How does a small protein grip a surface that is part exposed backbone and part greasy side chains? The open edge of a β-strand needs hydrogen-bond partners in the right geometry, while the nonpolar groups beside it need a cover that fits their shape. This is the problem posed by a Zn-ribbon domain-containing OB-fold protein from a Thermoproteota archaeon.

Target sequence: MSEDLLIEEFYKRINNEEIWVSKCKDCDKLSLPPRKICPYCNSVNTSWEKIKNEGTVESYTIIHVAPKLFEEEAPYYVCLIKLDGKLNILAKKKYSENEKINIGDKVRIKVAPNKYNLSWPLWPILIFEKIS

Starting binder, an 81-residue miniprotein: GLVIRVTVKFLFGDEEETMKLTAHSNSKVEEAAKYLIEMLLAEAPQNGFRILGVDASADPDDPEEVKVAELLLEEIQKFLN

Structure prediction before any mutation:
Amino acid sequence: MSEDLLIEEFYKRINNEEIWVSKCKDCDKLSLPPRKICPYCNSVNTSWEKIKNEGTVESYTIIHVAPKLFEEEAPYYVCLIKLDGKLNILAKKKYSENEKINIGDKVRIKVAPNKYNLSWPLWPILIFEKIS
Amino acid sequence: GLVIRVTVKFLFGDEEETMKLTAHSNSKVEEAAKYLIEMLLAEAPQNGFRILGVDASADPDDPEEVKVAELLLEEIQKFLN
């Protein structure tokens, strides 16, 4: 299965609230999105594993002035999220005075609409919402 | 927590652009620096732009923030070389 097909399947599943990662059976590292070949040790001995789409904010960054491609999205957050206690990922969120992000916030991962008709690696863009 | 202000100069095509950000972390110095480095490196090559330089500032009265800024600048310089 090509990398493009893996990304499309990952996107399809996360749109149905299922997050799937690959686990390397040789080095035990997880990858999101899932990879056919382990990016850490180059093993082909990988399998898919479903994890919860919820996590906590470990760190956050506010982008005040963004690159031209995303200039209309600024200001926005880029957050490091500990997903399911197992994997750190980056996810974005539009900045809002009405919903500020803090370290320790519980969040659920989603995928942004493909507003600019992008392909991997620029899309899918992971985003999140706070869990009340 | 740590608060680091970063300005990144980069090329997008033939145009020089600037990104400005404020990073917040409760992690240890090394983990906070690793996060910033990984975040910057994920933004640059995946979006088709090349980092020209990074400026980072910290509260001079906070030695942990100063060290994160130093680690960030040091590692980004290696990437640029």
């Amino acid at each position: 299965m090509s990398e493009d097909l893996l990304i499309e399947e990952f996107y399809k599943r996360i749109n149905n609230e299922e997050i799937w990662v690959s686990k390397c059976k040789d080095c035990d590292k997880l990858s999101l999105p899932p990879r056919k070949i382990c990016p850490y040790c180059n093993s082909v001995n990988t399998s898919w594993e479903k994890i919860k789409n919820e996590g906590t904010v470990e760190s956050y960054t506010i982008i005040h002035v963004a690159p031209k491609l995303f200039e209309e999205e600024a200001p926005y957050y880029v957050c490091l999220i500990k997903l399911d206690g197992k994997l750190n990922i980056l996810a974005k969120k539009k900045y809002s005075e009405n919903e500020k992000i803090n370290i320790g916030d519980k969040v659920r991962i989603k995928v942004a609409p493909n507003k600019y008709n992008l392909s991997w690696p620029l899309w899918p863009i992971l985003i999140f919402e706070k869990i009340s | 927590g740590l608060v680091i202000r970063v300005t990144v100069k980069f090329l997008f095509g033939d145009e020089e652009e600037t990104m400005k950000l404020t990073a917040h972390s409760n992690s240890k110095v090394e983990e906070a620096a690793k996060y910033l480095i990984e975040m910057l490196l994920a933004e640059a090559p995946q979006n088709g732009f090349r980092i020209l330089g990074v400026d980072a500032s910290a509260d001079p009265d906070d030695p942990e923030e100063v060290k994160v800024a130093e680690l960030l600048l040091e590692e980004i310089q290696k990437f640029l070389n």

The binder's second strand pairs with the target between Y60 and V65, its first helix lies over target V78, L80 and L90, and several side chains meet the target loop around P67. Residues named here with numbers below 50 are the binder's, and the rest are the target's. All structures and binding outcomes are computer predictions, not measurements. Each mutant is built from and compared with the baseline, the best design so far.

What happens with E to N at position 17 and K to G at position 20? E17 lies against target K68 and hydrogen-bonds to its backbone, while K20 pairs backbone to backbone with H64 and V65. The mutant scores far below the baseline, and no reliable bound arrangement emerges. Glycine may loosen the strand and asparagine may fall short of K68, but the effects cannot be separated.

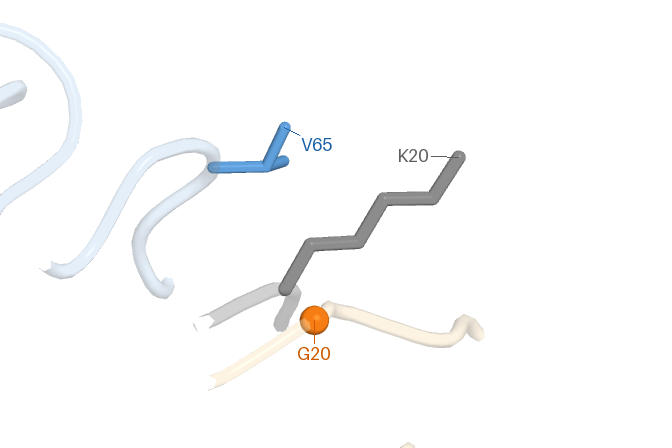
K to G at position 20 near target V65, overlaid on the earlier design's pose, with the old side chain gray, the new one orange and the target blue. In every panel, a dashed line is a polar contact in that particular model; only those that persist from model to model count as bonds in the text.

How does A to R at position 23 fare? A23 rests on target T61. This mutant scores above the baseline and replaces it. R23 hydrogen-bonds to S59, and binder Y35 trades its hydrogen bond to T61 for one to N88. The longer side chain probably helps by reaching a polar partner that alanine cannot bond with.

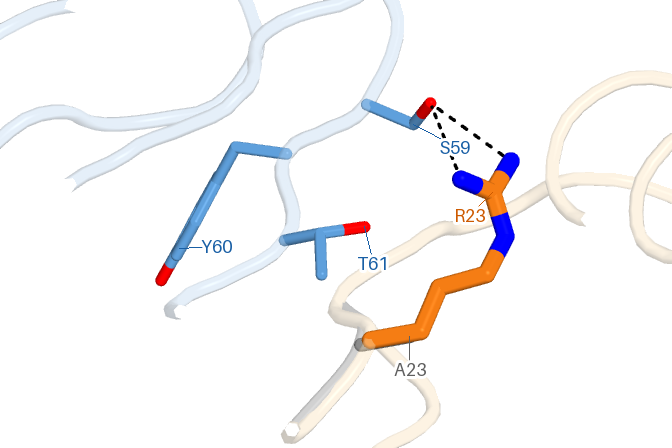
A to R at position 23, with target S59, Y60 and T61.

What about T to M at position 18 with S to T at position 25? T18 only grazes target V65 and A66, and S25 is similarly peripheral to S59 and I103. The pair scores below the baseline. Both new residues stay just as marginal, so the contacts do not explain the drop.

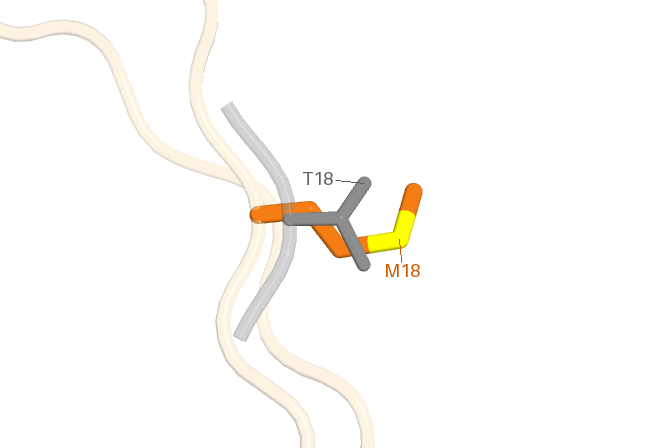
T to M at position 18, with no target residue near enough to draw.

In the helix, what comes of Y to L at position 35 and E to P at position 43? Y35 touches target L80 and hydrogen-bonds to N88, and E43 forms a salt bridge with K92. The result scores far below the baseline. L35 still meets L80 but loses the hydrogen bond, and P43 makes no lasting contact. Proline also lacks the backbone NH that a helix uses, so distortion may add to the loss.

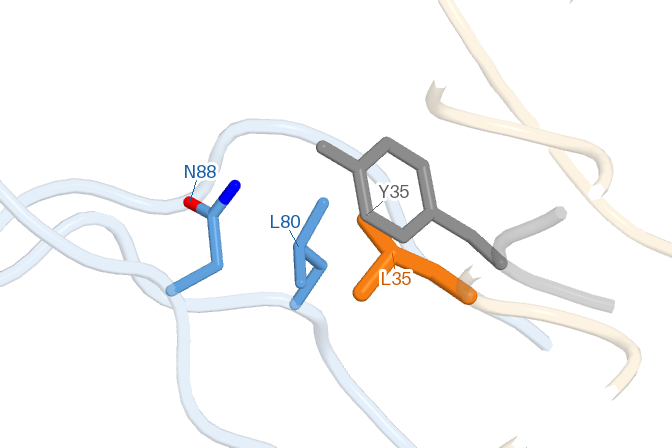
Y to L at position 35, with target L80 and N88.

And M to I at position 39 with E to Y at position 43? M39 sits against target V78, while E43 has its salt bridge to K92. Together they score above the baseline, and both are kept. I39 contacts Y60, T61 and L80, and Y43 covers V78 and L90 while hydrogen-bonding to Y76. Fuller coverage of this nonpolar patch seems to outweigh losing the salt bridge and binder H24's hydrogen bonds to Y60, though neither change can be credited alone.

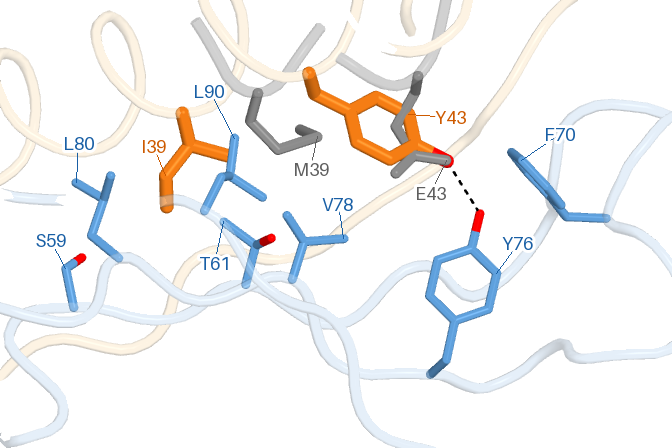
M to I at position 39 and E to Y at position 43, with target T61, Y76, V78, L80 and L90.

What follows from K to R at position 20 and G to M at position 48? K20 pairs with target H64 and V65, and G48, in a loop, just brushes L122. This mutant scores far below the baseline, with no dependable placement on the target. Glycine permits loop conformations that methionine resists, a possible cause that this pair alone cannot establish.

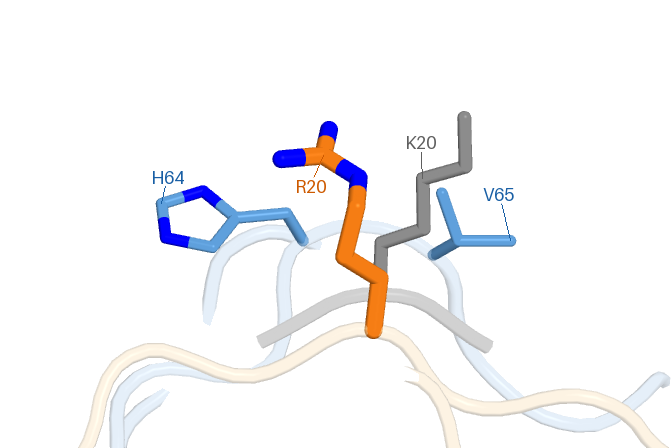
K to R at position 20, with target H64 and V65.

How do M to L at position 19 and H to W at position 24 compare? M19 meets target A66 and P67, and H24 lies along Y60 and I62. They score far below the baseline. L19 keeps its predecessor's partners and adds I63, but W24 leaves Y60 and I62 for T61, and binder F49 loses F70. The bulky indole may fit poorly at this end of the strand.

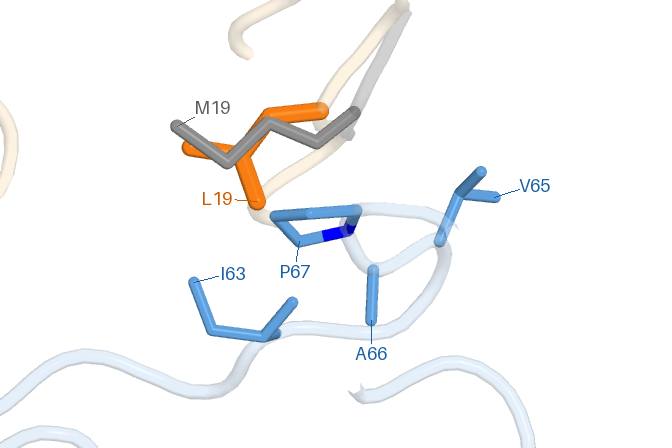
M to L at position 19, with target I63, V65, A66 and P67.

What is the effect of F to L at position 12 and I to V at position 39? F12 skims target L69, while I39 nestles against Y60, T61 and L80. The mutant scores far below the baseline. L12 has no consistent partner, V39 shifts to L90, and binder F49 loses both P67 and F70. The smaller side chains may leave gaps, in the interface or within the binder.

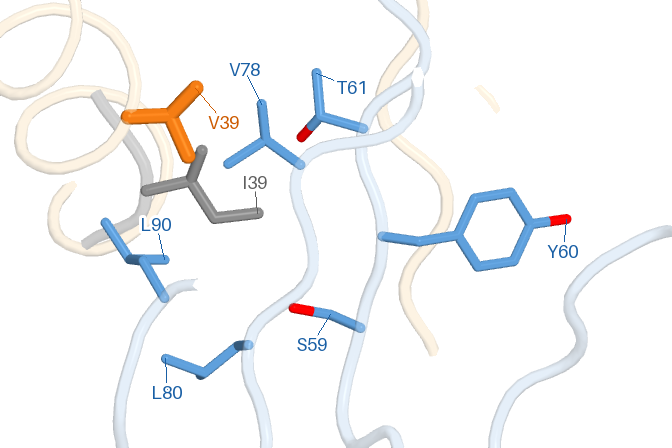
I to V at position 39, with target Y60, T61, L80 and L90.

Where does E to Q at position 38 land? E38 leans on target L80 and hydrogen-bonds to N88. It scores level with the baseline, which stays. Q38 makes the same contacts, suggesting that the negative charge is dispensable.

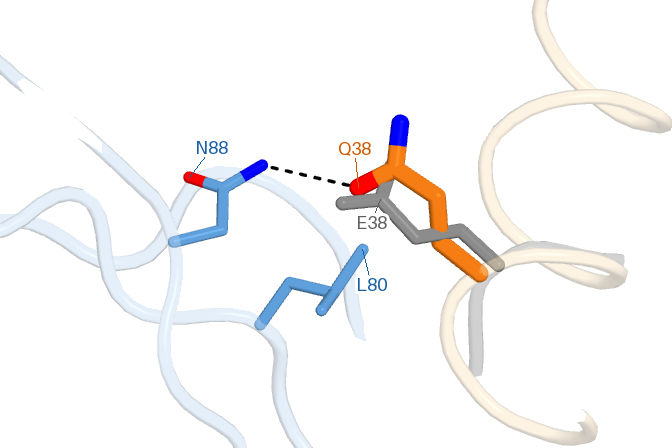
E to Q at position 38, with target L80 and N88.

What does K to R at position 20 do by itself? K20 pairs with the backbone of target H64 and V65 and rests against V65. The mutant scores about the same as the baseline and is not kept. R20 preserves all of this, which points to methionine at position 48 as the likelier problem in the earlier pair.

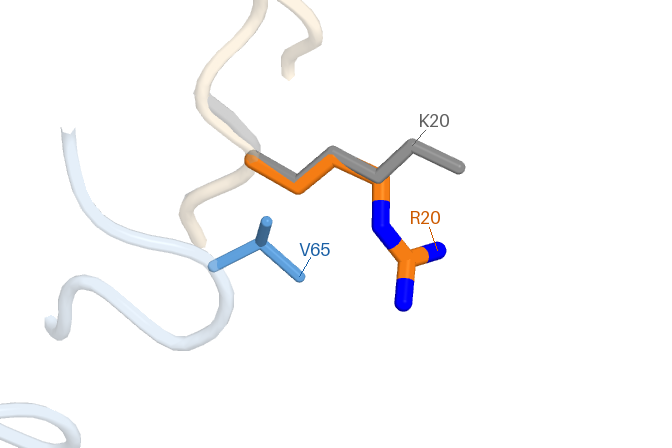
K to R at position 20, with target V65.

How does the design respond to E to H at position 17? E17 lies along target K68 and hydrogen-bonds to its backbone. This single change scores far below the baseline. H17 hardly reaches K68, binder E15 loses its salt bridge to that lysine, and binder F49 loses F70. Glutamate's flexible, negatively charged side chain probably holds this loop in a way the imidazole ring cannot.

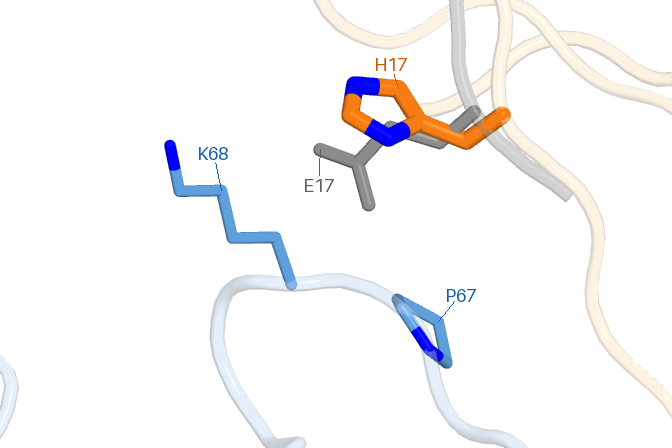
E to H at position 17, with target P67 and K68.

What about R to Y at position 23? R23 hydrogen-bonds to target S59 and touches T61. Tyrosine scores above the baseline and is carried forward. It keeps both interactions, and binder Y35 gains contact with L80. With the partners at position 23 unchanged, the explanation is uncertain, but a rigid ring may fill the space better than a flexible chain.

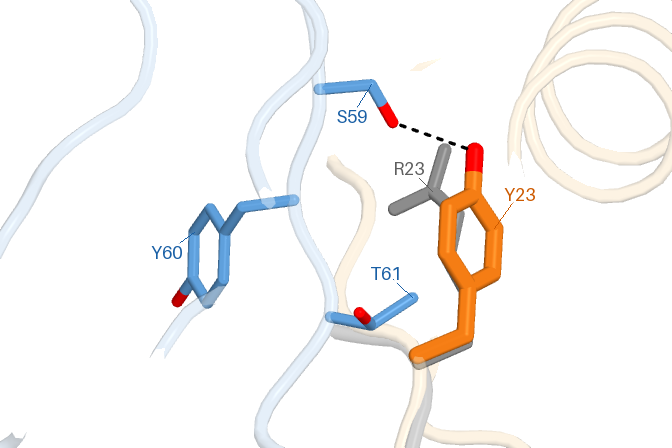
R to Y at position 23, with target S59, Y60 and T61.

What comes of F to L at position 10 and Y to Q at position 35? F10 rests on target P67, and Y35 contacts E58, S59 and L80, hydrogen-bonding to E58. The pair scores above the baseline and becomes the new one. L10 retains P67, while Q35 retains L80 and hydrogen-bonds to S59. Binder E17 also gains contact with P67, and E38 with N88. Slimmer side chains may let their neighbors settle closer, though each change's share is unknown.

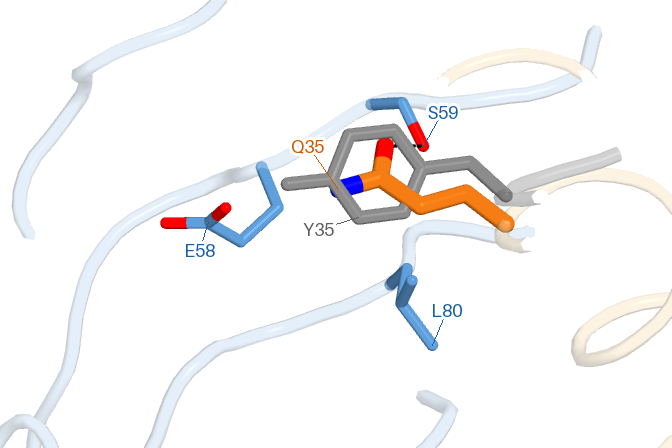
Y to Q at position 35, with target E58, S59 and L80.

How does L to I at position 21 fare? L21 sits against target T61 and I63. The mutant scores on a par with the baseline, so leucine stays. I21 has the same partners, and this spot appears to accept either branching pattern.

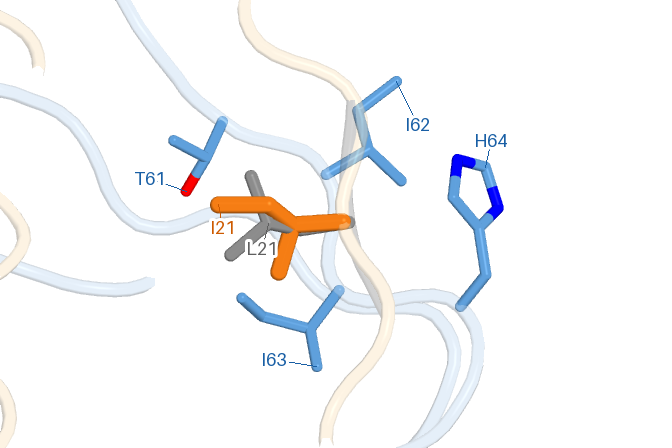
L to I at position 21, with target T61, I62, I63 and H64.

And K to L at position 20 with Q to S at position 35? K20 pairs with target H64 and V65, while Q35 bonds to S59 and touches L80. These changes score below the baseline. L20 keeps the lysine's contacts. S35 still bonds to S59 but no longer reaches L80, and binder Y23 loses its bond to S59. The shorter residue at position 35 is thus the likelier, though unproven, cause.

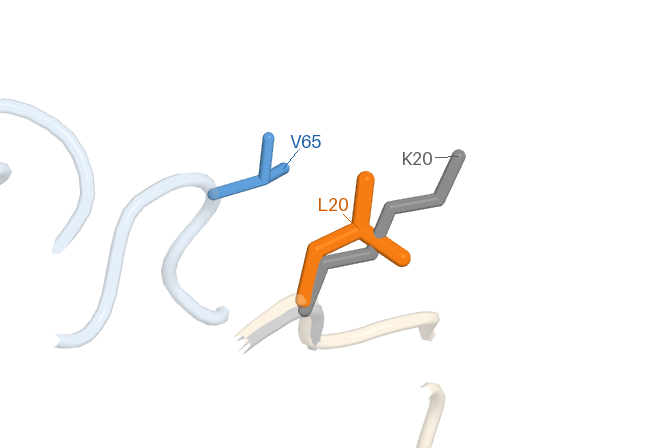
K to L at position 20, with target V65.

What happens with E to M at position 38 and P to E at position 45? E38 contacts target L80 and N88, hydrogen-bonding to the latter, and P45 grazes L122. The mutant scores much the same as the baseline, and neither change is adopted. M38 touches both partners without the hydrogen bond, and E45 only brushes W123. Filling space may matter more than bonding at position 38.

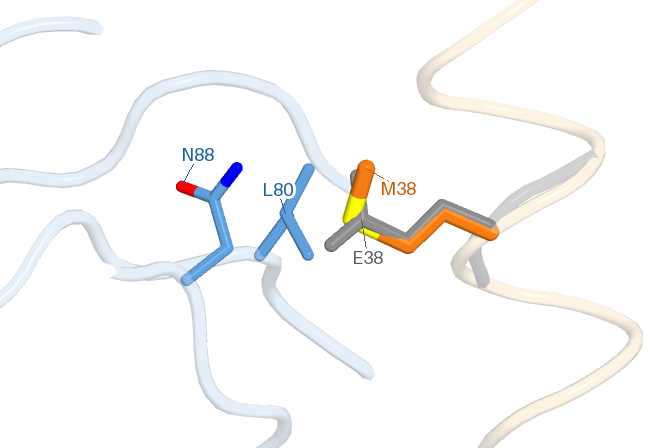
E to M at position 38, with target L80 and N88.

What results from H to M at position 24 and I to F at position 39? H24 pairs with the backbone of target Y60 and lies against Y60 and I62, while I39 meets T61, L80 and L90. This combination scores far below the baseline. M24 loses I62, and F39 exchanges L80 for V78. Binder Q35 loses S59 and L80, and Y43 loses its bond to Y76. The ring may displace the helix, although position 24 could also contribute.

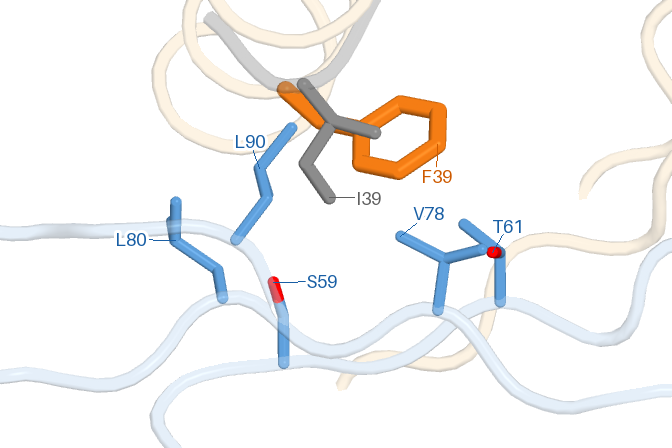
I to F at position 39, with target T61, V78, L80 and L90.

What does Y to R at position 23 do in the present setting? Y23 hydrogen-bonds to target S59 and lies against S59 and T61. Arginine scores far below the baseline. It keeps only the hydrogen bond, while binder Q35 loses its bond to S59 and I39 loses T61. The ring seems to support the neighboring helix contacts as well as its own.

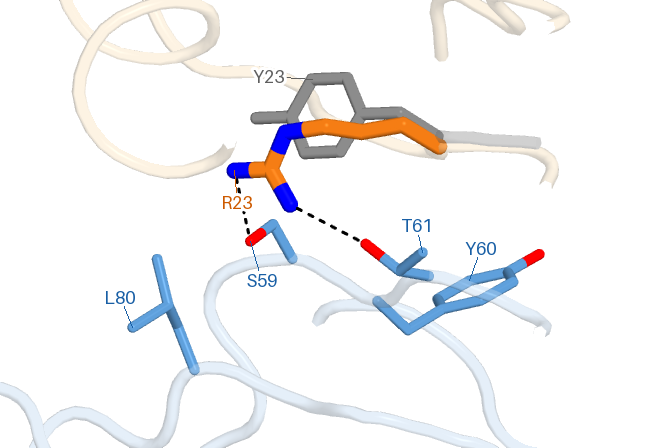
Y to R at position 23, with target S59, Y60, T61 and L80.

How do M to L at position 19 and T to S at position 22 fare? M19 touches target I63 and P67. T22 pairs with the backbone of I62, and both hydrogen-bonds to and rests on H64. The mutant scores roughly even with the baseline, which stands. L19 loses P67, and S22 keeps the hydrogen bonds without the close fit to H64. Leucine's tolerance here suggests that tryptophan at position 24 caused its earlier pair's drop, though the baseline has since changed.

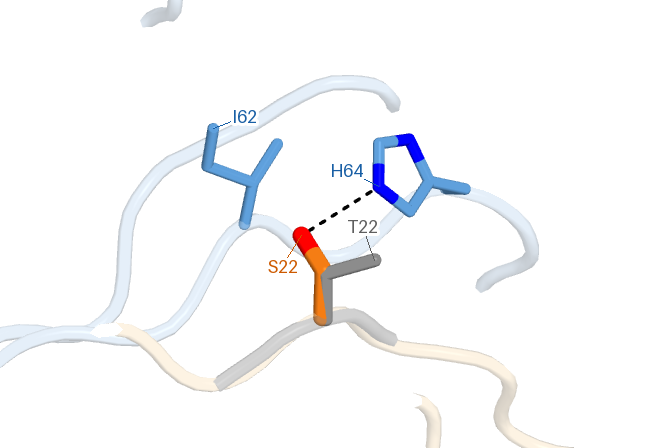
T to S at position 22, with target I62 and H64.

The best design overall carries L10, Y23, Q35, I39 and Y43. It scores far above the start, and its interface is predicted with confidence.

Final sequence: GLVIRVTVKLLFGDEEETMKLTYHSNSKVEEAAKQLIEILLAYAPQNGFRILGVDASADPDDPEEVKVAELLLEEIQKFLN

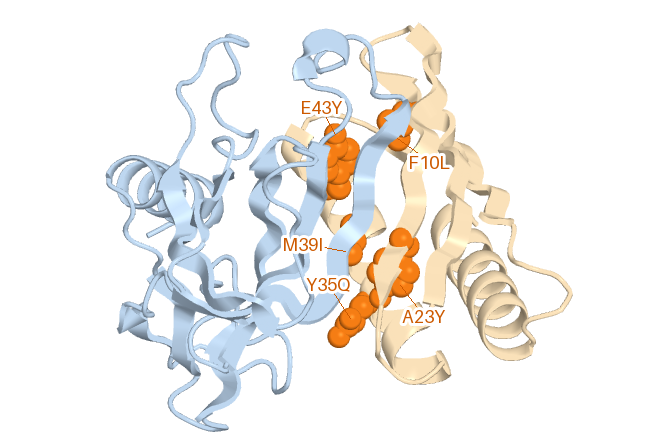
The final complex, with the target pale blue, the binder pale orange and the side chains that differ from the start as orange spheres.

For this target, the predictions favor a binder strand whose backbone at positions 20, 22 and 24 pairs with target Y60, I62, H64 and V65. Position 23 does best with tyrosine, offering a hydrogen bond to S59 and a ring against T61, and position 17 favors glutamate beside K68. Medium-sized nonpolar side chains at 10, 19 and 21 cover P67, I63 and T61, with F49 against P67 and F70.

On the helix, the favored set is glutamine at 35, long enough to span S59 and L80, isoleucine at 39 against T61, L80 and L90, and tyrosine at 43, covering V78 and bonding to Y76. Position 38 accepts charged, polar or nonpolar residues of similar length.

The predictions argue against histidine at 17 and against exchanging Y23 for arginine. Less certainly, since these appear only in pairs, they disfavor glycine at 20, proline at 43, replacing H24 or G48, shortening Q35, and making I39 smaller or aromatic.